# Fitting a nanobody to a helix and a strand edge

A surface of small side chains, exposed backbone and scattered charges poses a chemical problem: a binder must cover its nonpolar patches while giving its polar groups partners to replace water. The surface here belongs to a pentapeptide repeat-containing protein from Burkholderia pseudomallei, and the binder is a nanobody. All structures and binding outcomes are computational estimates, and none has been measured.

Target sequence: MSDLVHTALAALADTRTLTGIDLSDADLSGRDLSGCTFERVSLRGANLSAAQLDATRWLHCDLTGARLDGATR

Starting nanobody, numbered sequentially along its chain: QVQLQESGGGLVQAGGSLRLSCAASGGIRRILAMAWFRQAPGKAREFAAGISSSGGSTDYEDSVKGRFTISRDNAKNTMYLQMNSLKPEDTAVYYCAALASTEDDSEDEEEFKLYWGKGTQVTVSS

Predicted complex (target, then binder):
């Protein structure tokens, strides 16, 4: 788990929103991201396998090459 | 230039307490979250505690839950870590980190990066 990911998750827990962050190649596997909004976030090549993504909103994000195996919607 | 200054580290006996502070300054536009990480001798740096910018959300690594309390003073861009019931295994360099944007960013293309302090040593003797 990268230091950036831990700190970003702290921000998400309060506002449920991330904006303007480069999380390329981040390991977010198995994380509960339900109800979160992502704006101008790069997740190129990120691992979102088994993540909970129910009720998420994605605005101007880049998910090219991201892994989504087993992620919820 | 963003600067994070830790203070409050030192030597304390097991069972004792310390309070760490981290002051953020230097052209900061917004802080989304701040966190404490620690690096014990011979180990990788690890997350210890994090707090959202409003202070309404906190998170703790399991080994420190119930003993450490993170808080912040939004008026001063200052974060605190109250460390109680300290154990020898808490011995580490403690680093402040802030997920922040700077005044050099435009409002439409604001970017957030993780900035680091230089660390403060905490040593817990048995």
């Amino acid at each position: 788990m990268s230091d950036l990911v831990h700190t970003a998750l702290a921000a998400l827990a309060d506002t449920r929103t991330l904006t303007g962050i480069d999380l390329s190649d981040a390991d977010l596997s198995g994380r509960d991201l339900s109800g979160c909004t992502f704006e101008r976030v790069s997740l190129r090549g990120a691992n979102l396998s088994a993540a909970q993504l129910d009720a998420t909103r994605w605005l101007h994000c880049d998910l090219t090459g991201a892994r989504l195996d087993g992620a919820t919607r | 230039q963003v600067q994070l200054q830790e203070s409050g580290g030192g030597l304390v006996q097991a069972g004792g307490s310390l309070r760490l502070s981290c002051a953020a300054s230097g052209g900061i536009r917004r802080i989304l979250a701040m966190a404490w990480f620690r690096q014990a001798p011979g180990k990788a740096r690890e997350f210890a505690a994090g707090i959202s910018s409003s202070g309404g959300s906190t998170d703790y690594e399991d080994s420190v839950k119930g003993r450490f309390t993170i808080s912040r003073d939004n008026a001063k861009n200052t974060m605190y870590l109250q460390m109680n019931s300290l154990k020898p295994e808490d011995t580490a360099v403690y680093y402040c980190a802030a997920l922040a944007s700077t005044e050099d960013d435009s409002e439409d293309e604001e970017e957030f990066k993780l900035y680091w302090g230089k660390g403060t040593q905490v040593t817990v003797s048995s």

The site comprises a helical stretch from D3 to T15, a strand from T17 to G20, and loop residues I21 and R40. Each trial is compared with the running best, initially the starting nanobody.

## Trial 1: S54->P

Variant S54->P is predicted to be strongly affinity-lowering. In CDR2, S54 hydrogen-bonds to target D14, whereas the variant has no reliable pose. Proline lacks both a hydroxyl and a backbone NH, so it probably deprives the carboxylate of a donor, and it may also distort the loop.

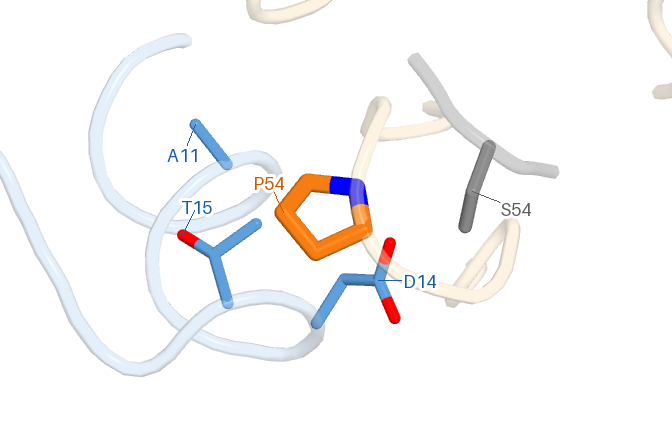
S54->P overlaid on the earlier pose near target A11, D14 and T15, with the old side chain gray, the new one orange and target residues blue. The close-ups each come from a single predicted structure, whose polar contacts are dashed; the description keeps to bonds found in a majority of the models.

## Trial 2: A33->N

In predicted binding, the A33->N variant is severely impaired. A33, in CDR1, rests against target T7, A10 and A11; with asparagine, the complex cannot be modelled confidently. A polar amide plausibly finds too few partners on this methyl-rich patch.

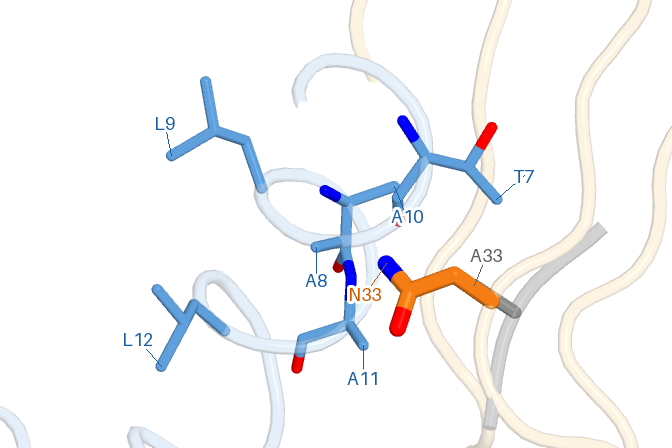
A33->N overlaid on the earlier pose, with target residues T7 to L12.

## Trial 3: I51->F

The modelled grip of the I51->F variant loosens sharply. I51, in CDR2, only grazes target A10, yet the variant finds no convincing placement. That marginal contact does not explain the loss, though the larger ring might disturb the nanobody's own packing.

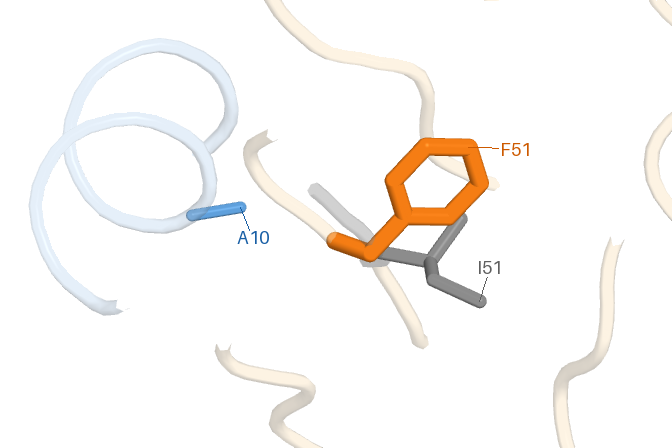
I51->F overlaid on the earlier pose beside target A10.

## Trial 4: L99->E

The L99->E variant, modelled with the target, appears a much weaker binder. L99, in CDR3, lies against target T7 and A8, and glutamate leaves the pose uncertain. Burying a carboxylate on this largely nonpolar surface is probably costly.

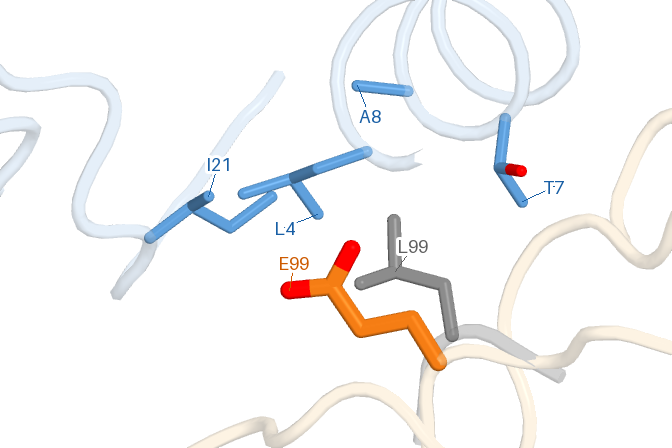
L99->E overlaid on the earlier pose among target L4, T7, A8 and I21.

## Trial 5: A33->V and S52->K

The predicted outcome of A33->V with S52->K is a large loss of engagement. Originally, A33 meets target T7, A10 and A11, while S52 in CDR2 touches and hydrogen-bonds to target D14. No dependable pose remains. Lysine complements aspartate in charge but may be too long here, although the valine could equally be responsible.

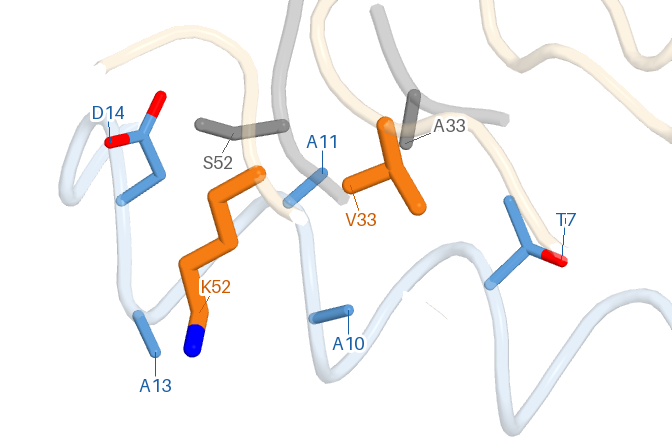
A33->V and S52->K with target T7, A10, A11, A13 and D14.

## Trial 6: R30->D, S52->T and L114->R

The variant combining R30->D, S52->T and L114->R is computed to be strongly affinity-lowering. Beforehand, R30 in CDR1 skims target T19, S52 bonds to target D14, and L114 in CDR3 covers target D3, L4 and T7. The variant cannot be placed reliably. Putting a charge in the leucine's place is a plausible cause, but no mutation is isolated.

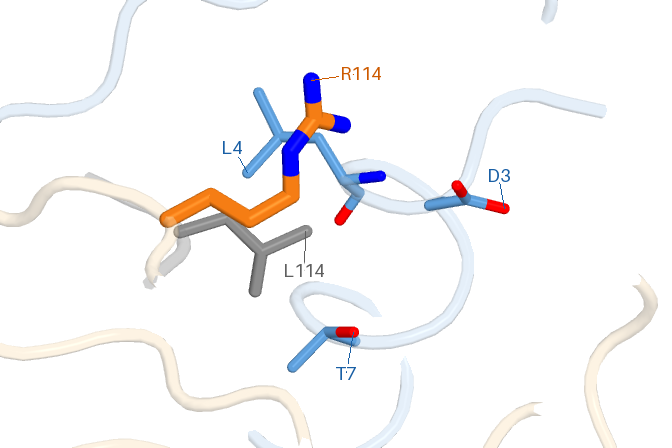
L114->R overlaid on the earlier pose against target D3, L4 and T7.

## Trial 7: E111->K

In predicted binding, the E111->K variant is improved, and it becomes the running best. This CDR3 residue only brushes target G20, before and after, so contacts do not explain the gain. The charge reversal may ease repulsion within the acidic loop or with the net-negative target.

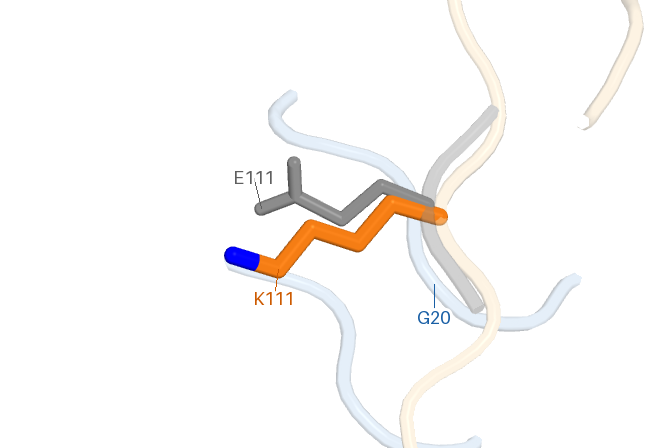
E111->K beside target G20.

## Trial 8: L99->Y

The modelled grip of the L99->Y variant loosens greatly. Leucine's packing on target T7 and A8 gives way to an unresolved pose. Since glutamate also fares badly, this position seems to prefer a moderately sized aliphatic group to a charge or a bulky ring.

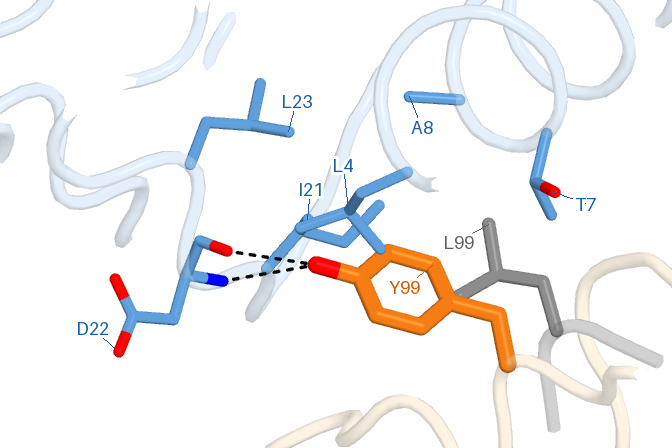
L99->Y with target L4, T7, A8, I21, D22 and L23.

## Trial 9: S52->Y, S54->D and S57->H

Modelled with the target, the S52->Y, S54->D and S57->H variant appears a far weaker binder. Of these CDR2 serines, S52 and S54 hydrogen-bond to target D14, and S57 touches target A13 and D14. Their replacement yields no trustworthy pose. The rings may crowd the helix and the aspartate may repel D14, but these effects cannot be separated.

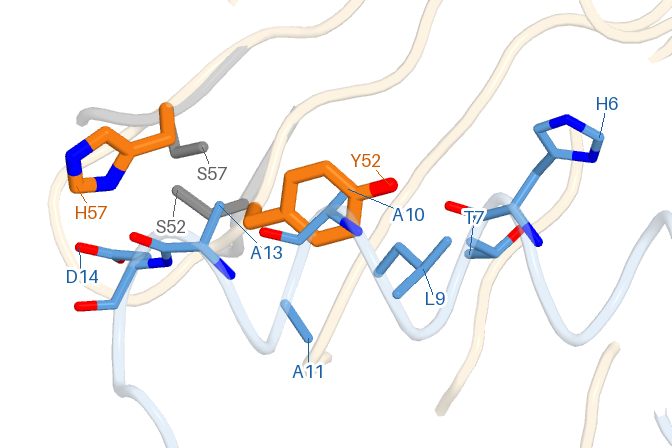
S52->Y and S57->H overlaid on the earlier pose along the target helix from H6 to D14.

## Trial 10: A33->Y and E109->D

The predicted outcome of A33->Y with E109->D is improved engagement, and both are carried forward. Y33 keeps alanine's contacts with target T7, A10 and A11, showing that the position has room for a ring. In CDR3, E109 hardly reaches target R40, whereas D109 forms a salt bridge with it. Framework F37 gains contact with T7, while L99 loses T7 and S57 loses A13 and D14. Broader helix coverage or the ion pair could account for the gain.

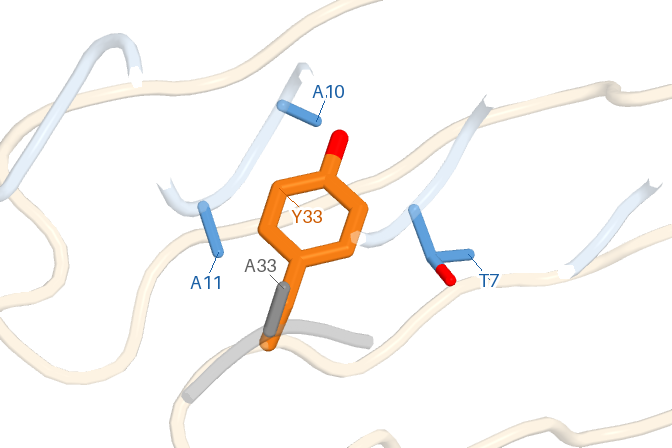
A33->Y against target T7, A10 and A11.

## Trial 11: E107->D, D109->R and F112->T

The variant combining E107->D, D109->R and F112->T is predicted to be affinity-enhancing, and it becomes the running best. Of these CDR3 positions, 107 has no lasting target contact in either form. R109 gives up the salt bridge and lies against target R40 despite their like charges. T112 retains phenylalanine's backbone pairing with target G20 and its packing on I21, and adds a hydrogen bond to the T19 backbone.

Elsewhere, binder L32 meets target A11, S53 bonds to D14, and L99 regains T7. Threonine's new bond is an attractive explanation, but the credit belongs to the combination. The salt bridge is evidently dispensable in this setting.

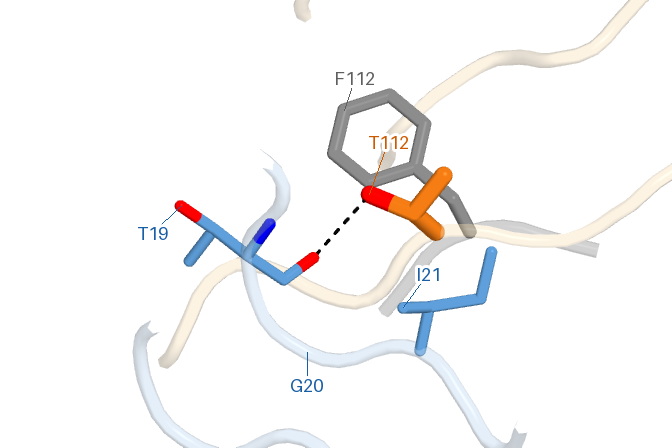
F112->T alongside target T19, G20 and I21.

## Trial 12: T112->S

In predicted binding, the T112->S variant is impaired. Serine preserves the hydrogen bonds to target T19 and G20 and the contact with I21, although binder L32 loses target A11. Local contacts therefore explain little; threonine's methyl may add packing or steady a strand-like backbone.

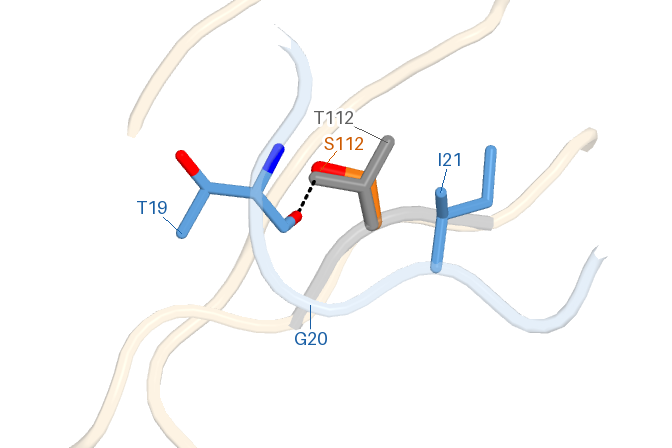
T112->S alongside target T19, G20 and I21.

## Trial 13: T112->V

The modelled grip of the T112->V variant loosens. Valine keeps the contacts with target G20 and I21 but cannot hydrogen-bond to the T19 backbone, and binder E110 also parts from T19. Taken with serine, this suggests that both threonine's hydroxyl and its branched shape contribute.

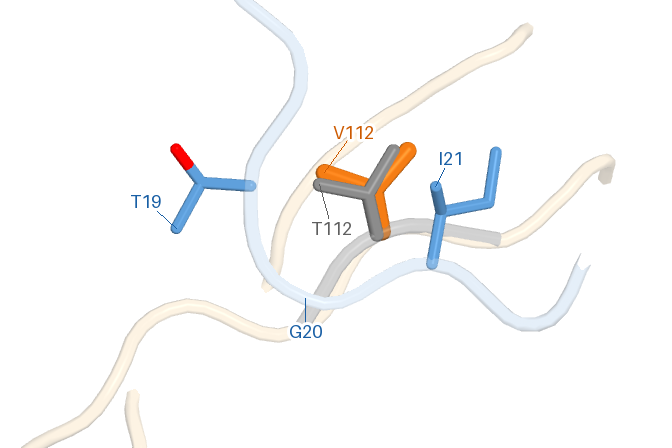
T112->V alongside target T19, G20 and I21.

## Trial 14: L32->I and S52->A

Modelled with the target, the L32->I and S52->A variant appears a weaker binder. In CDR1, I32 still touches target A11, and A52 touches target D14 as serine does in the running best. However, binder S53 loses its bond to D14, and L99 leaves target T7 and A8. Either mutation may shift how the loops sit on the helix.

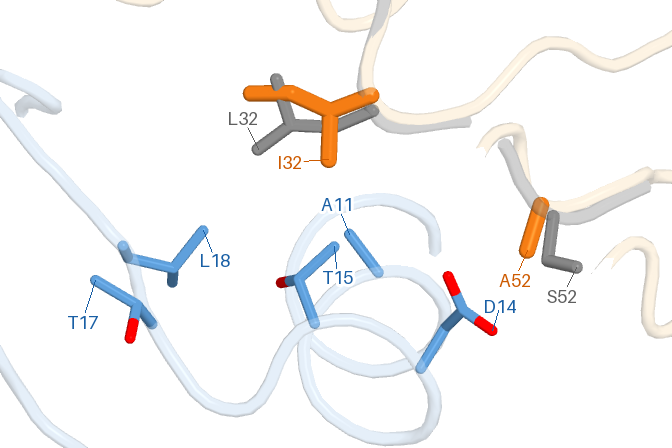
L32->I and S52->A with target A11, D14, T15, T17 and L18.

## Trial 15: S52->V and E110->K

The predicted outcome of S52->V with E110->K is a large loss of engagement. V52 stays against target D14. In CDR3, E110 lies on target T19 and makes a backbone hydrogen bond with R40, whereas K110 merely skims G20. Binder G55 gains a backbone bond to D14, but S53 loses its bond there and Y33 loses target A11. Loss of the glutamate's anchorage may matter, though valine's share is unknown.

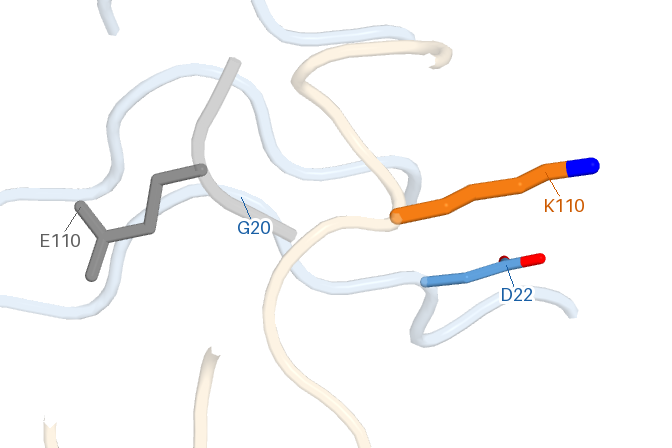
E110->K near target G20 and D22, with the old binder overlaid on the new pose.

## Trial 16: L114->S

Variant L114->S is computed to be strongly affinity-lowering. Leucine spans target D3, L4 and T7, while serine supports no credible pose. A small polar group probably leaves this patch uncovered, a reading also consistent with the earlier variant containing L114->R.

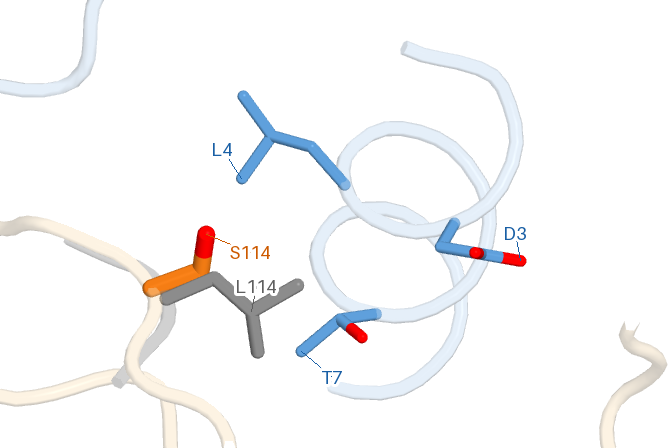
L114->S with target D3, L4 and T7.

## What the target asks of a binder

The best design is that of trial 11, carrying A33->Y, E107->D, E109->R, E111->K and F112->T relative to the start. It is predicted to bind far better than the starting nanobody, with a confidently modelled interface.

Final sequence: QVQLQESGGGLVQAGGSLRLSCAASGGIRRILYMAWFRQAPGKAREFAAGISSSGGSTDYEDSVKGRFTISRDNAKNTMYLQMNSLKPEDTAVYYCAALASTEDDSDDREKTKLYWGKGTQVTVSS

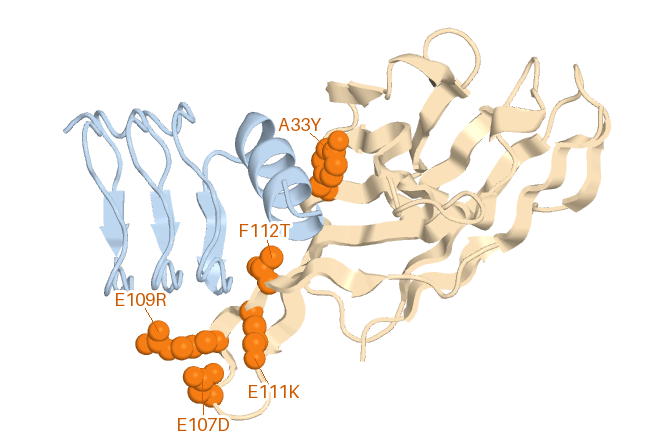
The final complex, with the target pale blue, the binder pale orange and side chains that differ from the start as orange spheres.

Along the target helix, the predictions favor nonpolar cover: binder leucines at 99 and 114 over L4, T7 and A8, with L32 and Y33 around A10 and A11. Framework F37, F47 and W116 extend that cover over target D3, H6 and T7, and R45 pairs with D3, although these positions are untested. Around target D14, the predictions favor small polar residues, with binder S52 packing and S53 and S54 donating hydrogen bonds.

At the target's strand edge, they favor threonine at binder position 112, which combines backbone hydrogen bonding with packing on I21. They also support keeping E110 against target T19 and R40, and lysine over glutamate at 111.

The predictions disfavor asparagine at 33, phenylalanine at 51, proline at 54, glutamate or tyrosine at 99, and serine at 114. Every variant replacing S52 also fares worse, though always alongside other mutations.